# Reading replacements in a minibinder for a bacterial peroxiredoxin

The target is a bacterial thioredoxin-dependent peroxiredoxin: MLEAGVQAPDFELPDQDGNKVKLSDFKGKWVVLYFYPKDMTPGCTTEACNFQEALPAFQNMEAVVLGVSKDSVERHKKFAEKHNLQFRLLSDAEGNVCETYGVWQEKNMYGRKYMGINRSTFLIDPDGKIARVYPKVKVKTHHEEVMNDLQKLKEGGKA

The starting minibinder has 64 residues: QELDDFSYDELYELAVRAYRVGVATGEFPPPPSGEWPPMEELDLDEFINFFEDQADELMRVYNQ

Folding the sequences together gives this model.
């Protein structure tokens, strides 16, 4: 997994409306780049809805929220419509952004090993550097954790 | 019907059912204890993450 202090690798992925989105489009703003396993599943839905609830606060701090999974553009569209999500969901279905960020990892559940997206978040500063990495996201309070850390970082210090 | 429409009890039973099929066909190893743990003994976050990772397979089994 990528670490804090390095330049976040740029990418280009389609959002739920098919618009191509580059990470570099957001230079000058903070970016909350979060990775999640699968649209329309309980934890991923809770995480997305929590970020949606917090979205006005992130916007007031000059931050954008981007969600990334390997779901298709079409599935992202359905997910966003079902839950009224206004931030962009990026499809890595035909990309390698999850691999590049090191979040495509071996998992082990009940003795079964498999590859999947590790639920993670990268807080990226306006210069495109990774300021904070959340490698083991706990969904219930994650949006608050990120908001608090962002506020501390904007106040002139690293959290 | 999508997985985020189900209660946690329904998701637990679906996961246990799908995993038992995989054990019976040899696709999955049996659980270490020989039995699937009760829901109250699970780390809920880990269970949901597994469930999300296996969503396509679980929905396929559920809809058969």
């Amino acid at each position: 997994m990528l670490e804090a202090g390095v330049q976040a690798p740029d990418f280009e992925l389609p959002d739920q409306d098919g618009n191509k989105v580059k990470l570099s489009d957001f230079k000058g703003k903070w970016v909350v780049l979060y990775f999640y396993p699968k649209d329309m599943t309980p934890g991923c839905t809770t995480e997305a809805c929590n970020f949606q609830e917090a979205l006005p606060a992130f916007q007031n701090m000059e931050a954008v929220v981007l969600g990334v999974s390997k779901d298709s553009v079409e599935r992202h569209k359905k997910f966003a419509e079902k839950h009224n999500l206004q931030f962009r969901l990026l499809s890595d279905a035909e990309g390698n952004v999850c691999e590049t960020y090191g979040v495509w990892q071996e998992k082990n559940m009940y003795g079964r090993k498999y590859m999947g997206i590790n639920r993670s978040t990268f807080l990226i500063d306006p210069d495109g550097k990774i300021a904070r990495v959340y490698p083991k996201v706990k969904v219930k309070t994650h949006h608050e954790e990120v908001m608090n850390d962002l506020q501390k970082l904007k106040e002139g210090g690293k959290a | 019907q999508e997985l985020d429409d189900f209660s946690y009890d329904e998701l637990y039973e679906l996961a246990v059912r799908a995993y038992r099929v995989g054990v019976a066909t040899g696709e999955f190893p049996p659980p270490p204890s020989g039995e699937w743990p009760p829901m109250e003994e699970l780390d809920l976050d880990e269970f949901i993450n597994f469930f999300e990772d296996q969503a396509d397979e679980l929905m396929r089994v559920y809809n058969q």

Every structure and effect described here is computed, not measured.

## Round 1: F50Y and Q54R

Is a gain, a loss or no change predicted from the binder replacements F50Y and Q54R? A large loss.

In the starting design, our first incumbent, F50 on helix 2 rests against the target's M109 and Y114, while Q54 grazes its R112 and Y114. The variant cannot be placed reliably. A hydroxyl may suit that greasy contact poorly, or the target's R112 may repel the arginine, but the pair does not separate these ideas.

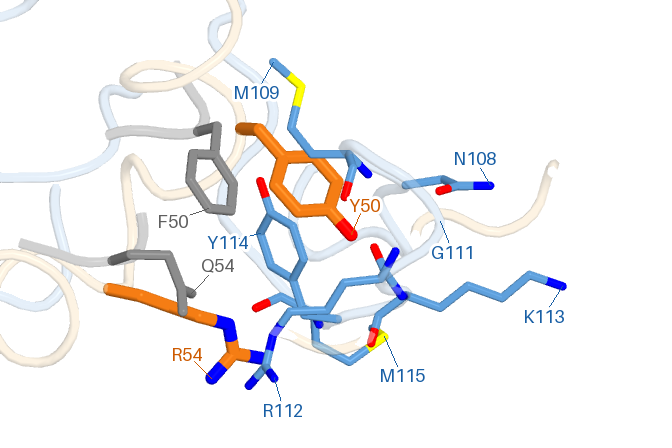
F50Y and Q54R on the earlier pose near target M109, R112 and Y114, with old side chains gray, new ones orange and target residues blue. In every panel, a dashed line is a polar contact in that particular model; a bond that most other predictions lack is treated as absent in the text.

## Round 2: D4Q

Does D4Q raise, lower or preserve predicted binding? It lowers it.

D4, in the binder's opening loop, lies against the target's M40 and T41. It hydrogen-bonds to target T45, H83 and the M40 backbone, and forms a salt bridge with K82. With glutamine the pose becomes uncertain, perhaps because the longer side chain fits this niche badly.

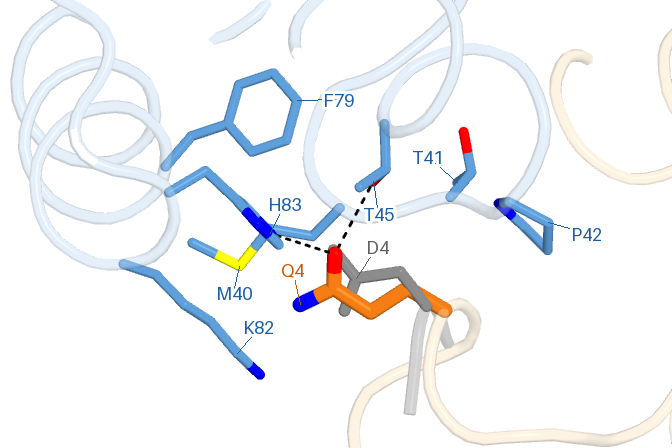
D4Q among target M40, T45, K82 and H83.

## Round 3: P29D

What is the expected effect of P29D on binding? Essentially none.

The binder's loop proline touches target G111, whereas aspartate finds no lasting partner. That contact appears dispensable, and the incumbent stays.

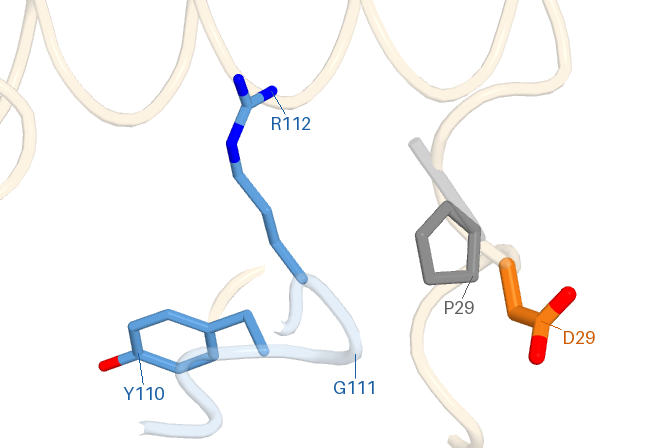
P29D beside target Y110, G111 and R112.

## Round 4: Y8F

Is the Y8F variant modelled as a stronger or weaker binder than the incumbent? Neither, it is about on par.

Either ring on helix 1 only brushes target P42, so the hydroxyl seems unimportant. The binder's P32 picks up a contact with target Y110, but the replacement is not kept.

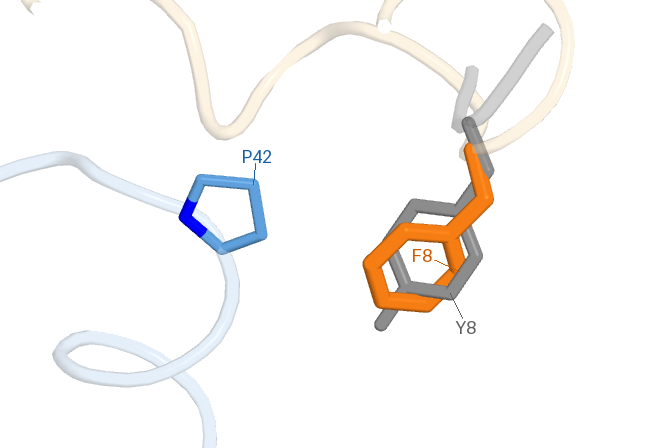
Y8F near target P42.

## Round 5: P31L and W36F

After P31L and W36F, is the binder predicted to attach better than before? Yes, and this variant becomes the incumbent.

P31 has no stable partner, but L31 reaches target Y110, which F36 touches just as the tryptophan does. The binder's F50 also gains Y110, and its Q54 settles against target R112. The two loop residues plausibly build a snugger hydrophobic cradle for the tyrosine, though neither can be credited alone.

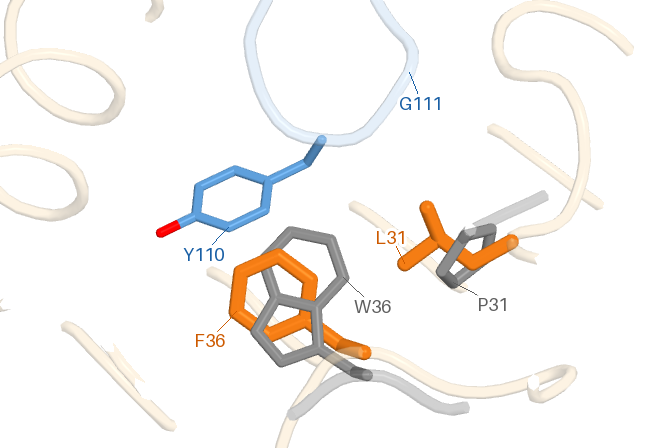
P31L and W36F around target Y110 and G111.

## Round 6: P29K

Gain, loss or no change in the prediction for P29K? No real change, so proline stays.

P29 now only skims target G111, while K29 makes a hydrogen bond between its backbone and that of target Y110. The binder's Y19 and F28 move onto Y110 as its P37 and L42 let go, so the exchanges may cancel.

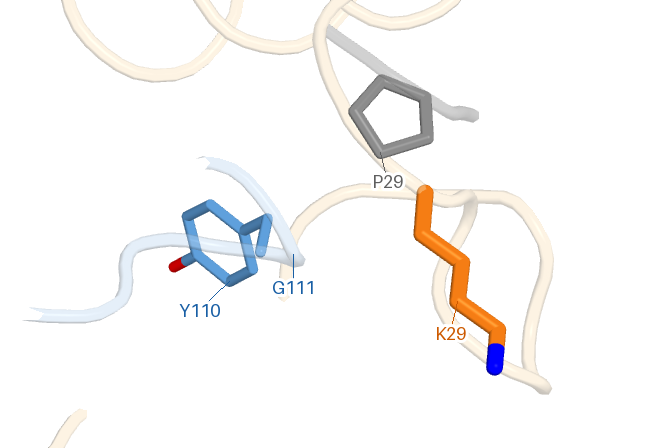
P29K beside target Y110 and G111.

## Round 7: D53L and D56L

Do D53L and D56L raise, lower or preserve computed binding? They lower it sharply.

On the incumbent's helix 2, D53 forms a salt bridge with target K107 and a hydrogen bond with Y114, and D56 pairs with target K38. Leucine can make none of these bonds, and no dependable pose emerges. Lost charge pairing is a likely cause, though each position's share is unknown.

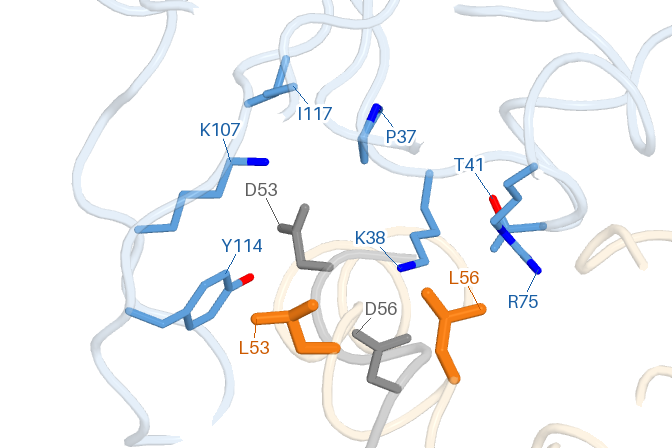
D53L and D56L on the earlier pose near target K38, K107 and Y114.

## Round 8: E52D

What should we expect E52D to do? It is expected to enhance binding, and it is carried forward.

Both acids on helix 2 nestle against target P37, hydrogen-bond to T41 and the backbone of G43 and C44, and pair with R119. These unchanged contacts do not explain the gain. The shorter side chain may draw the helix in, since binder N49 gains a hydrogen bond to R119, although L3 and E46 lose their packing against target T41 and M109.

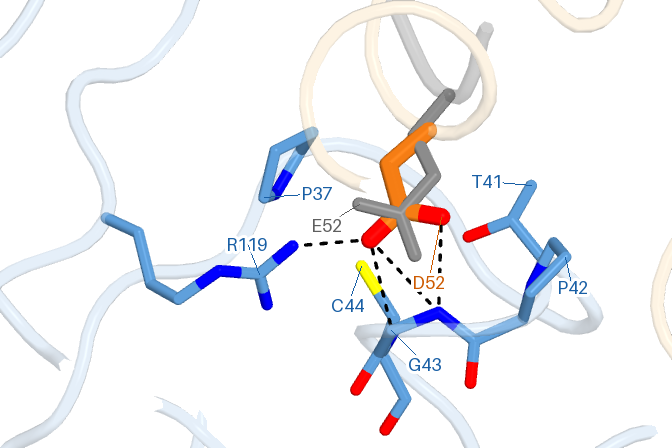
E52D among target T41, G43, C44 and R119.

## Round 9: D52F

Is the D52F variant predicted to be stronger or weaker than the incumbent? Far weaker.

The aspartate's polar network disappears and the binder shifts, leaving F52 with only a backbone hydrogen bond to target K38. A site lined with hydrogen-bond donors and an arginine probably cannot accommodate a bulky, uncharged ring.

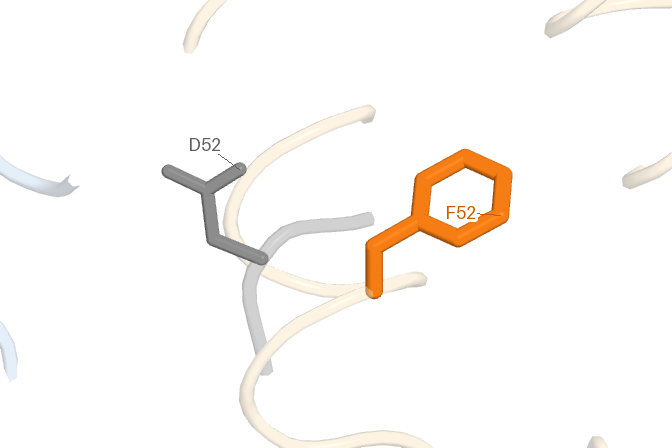
D52F, with the old binder laid onto the new pose.

## Round 10: F36Y

Does the modelled binder attach better after F36Y? No, it attaches less well.

Both rings lean on target Y110, so the contacts offer no explanation. The added hydroxyl may be awkward in a hydrophobic cluster.

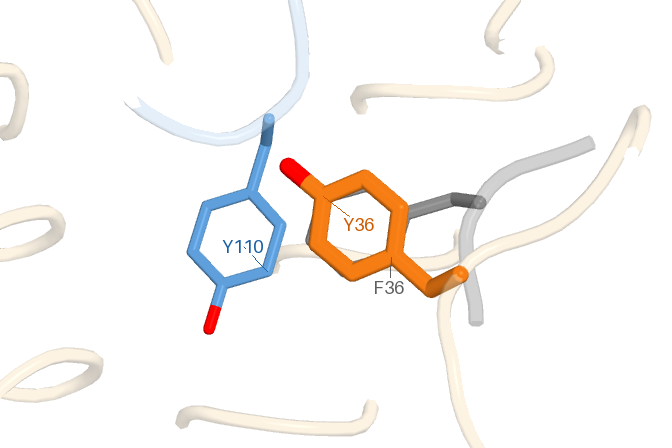
F36Y next to target Y110.

## Round 11: F50A

Does F50A bring a predicted gain, a loss or no change? A loss.

The binder's F50 spans target M109, Y110 and R112, whereas alanine reaches only M109. Binder Q54 also moves against M109, apparently without making up for the ring's broad surface.

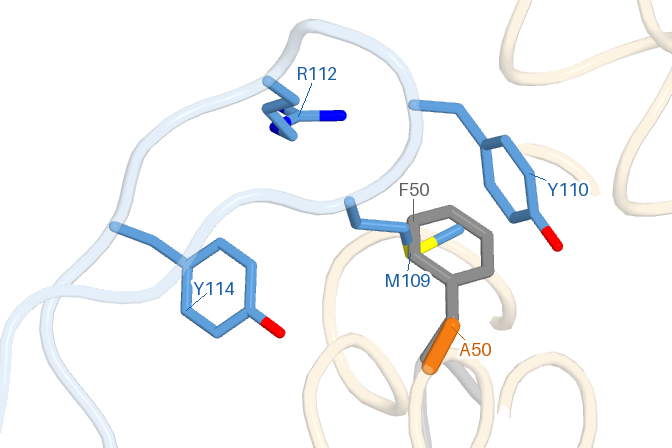
F50A facing target M109, Y110, R112 and Y114.

## Round 12: D4L and D52W

Is predicted binding raised, lowered or preserved by D4L and D52W? It is greatly lowered.

The binder gives up the acids that pair with target K82 and R119, and its placement becomes unreliable. Given D4Q and D52F, either larger side chain could be responsible.

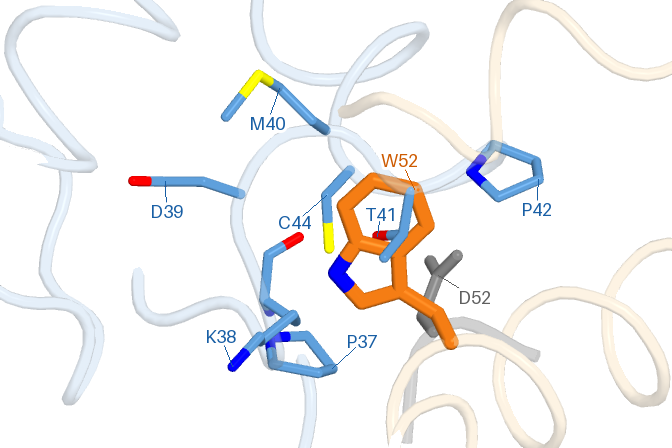
D52W on the earlier pose near target P37, T41 and C44.

## Round 13: D4Y and L31W

What effect are D4Y and L31W expected to have? They are expected to diminish binding severely.

No trustworthy pose remains. Tyrosine may overfill D4's niche by target T45 and H83, and tryptophan may crowd target Y110 where leucine fits. This round cannot tell the two apart.

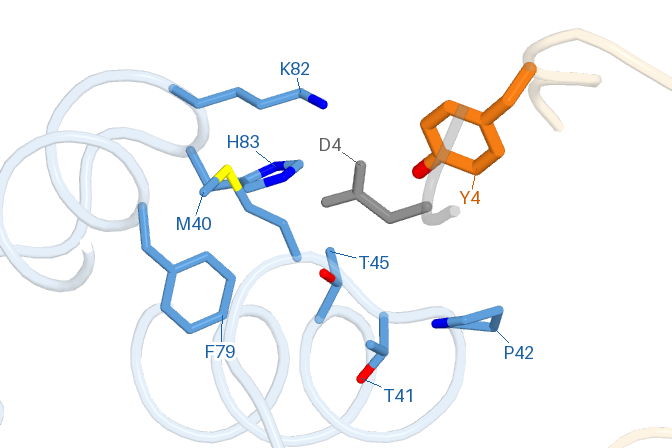
D4Y on the earlier pose near target M40, T45, K82 and H83.

## Round 14: D56Y

Is D56Y computed to bind more strongly or more weakly than the incumbent? More weakly.

Tyrosine lies along target K38 and hydrogen-bonds to target R75, but the aspartate's salt bridge to K38 is gone. Binder I48 also leaves target P42. The charge pair seems worth more than the new contacts.

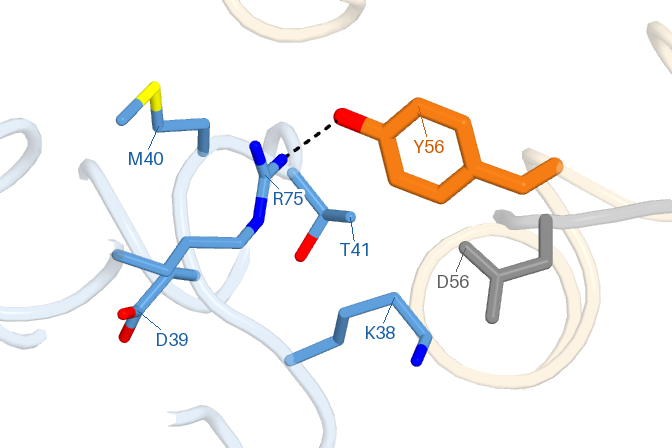
D56Y near target K38 and R75.

## Round 15: F36R

With F36R, is the binder predicted to hold on better? No, much less well.

Arginine keeps no regular contact where phenylalanine meets target Y110. Binder L31 loses Y110 too, while Y19 and P29 move onto it. A charge here probably disrupts the hydrophobic cradle.

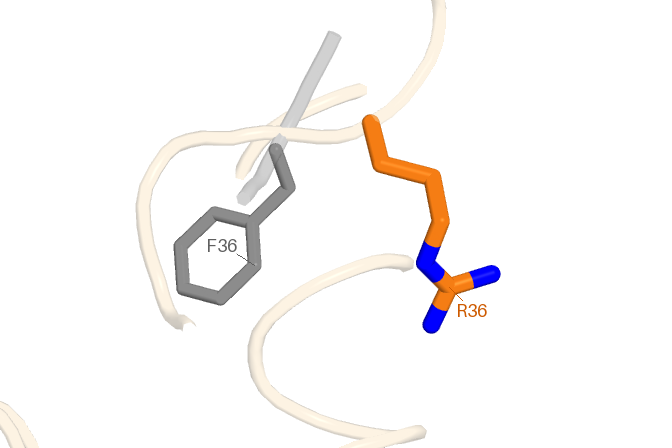
F36R, with the old binder laid onto the new pose.

## Round 16: D4A

Is the prediction for D4A a gain, a loss or no change? No appreciable change, and D4 stays.

Alanine retains only a contact with target T45. The salt bridges from binder D4 and D5 to target K82 vanish, while binder L3 gains target P42. Since alanine is tolerated and glutamine is not, small size may matter more here than the aspartate's bonds.

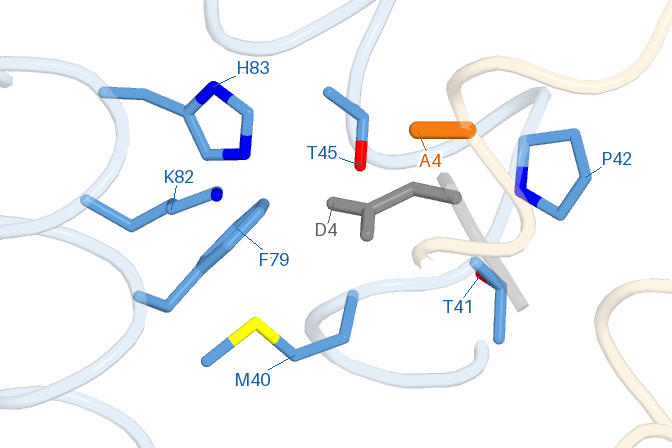
D4A among target M40, T45, K82 and H83.

## Round 17: L44E and E57F

Do L44E and E57F raise, lower or preserve modelled binding? They raise it, and both join the incumbent.

On helix 2, L44 has no consistent partner, but E44 forms a salt bridge with target K140. Position 57 only grazes target R112 before and after. Elsewhere, binder L3, E27 and F28 gain contacts with target T41, R112 and Y110, respectively. The salt bridge is a tempting explanation, but neither replacement is tested alone.

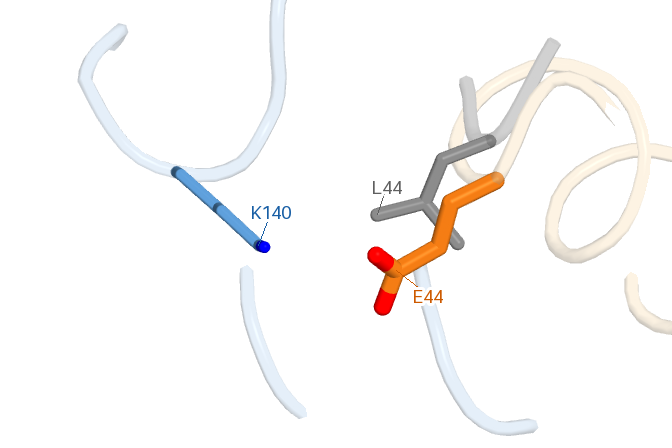
L44E beside target K140.

## Round 18: F51I

Is the F51I variant predicted to be stronger or weaker than the incumbent? Much stronger, and it takes over.

Both side chains on helix 2 rest on target P42. Binder F50 gains packing against target R112 and Y114, while the loop residues E27, F28 and P29 each give up a contact. The smaller isoleucine may let the helix seat more closely.

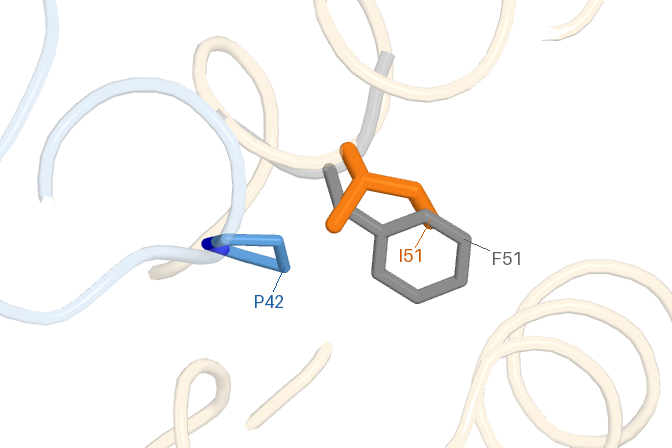
F51I against target P42.

## The resulting design

The best design overall carries P31L, W36F, L44E, F51I, E52D and E57F, and is predicted to bind far better than the start, with a confidently modelled interface.

Its sequence is: QELDDFSYDELYELAVRAYRVGVATGEFPPLPSGEFPPMEELDEDEFINFIDDQADFLMRVYNQ

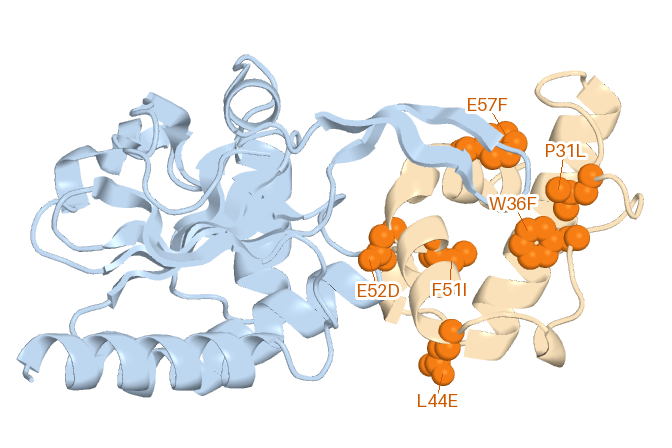
The final complex, with the target pale blue, the binder pale orange and side chains that differ from the start as orange spheres.

## What this target wants

The predictions favor an acid at binder position 52, aspartate over glutamate, facing the target's T41, G43, C44 and R119. They also favor keeping D53 and D56 opposite target K107 and K38, although D53 is only changed as part of a pair.

Hydrophobic packing carries much of the remaining interface. The preferred binder has isoleucine at 51 against target P42, phenylalanine at 50 across target M109 and Y114, and L31 with F36 around target Y110. E44 and F57 are favored together, though in the final model F57 rests on target R112 and the E44 salt bridge is not evident.

Binder position 4 does best with a small residue, aspartate or alanine, while positions 8 and 29 tolerate the replacements tried. The predictions argue against larger side chains at 4, aromatic rings at 52, a hydroxyl or positive charge at 36, trimming 50 to alanine, and removing the acids at 53 and 56.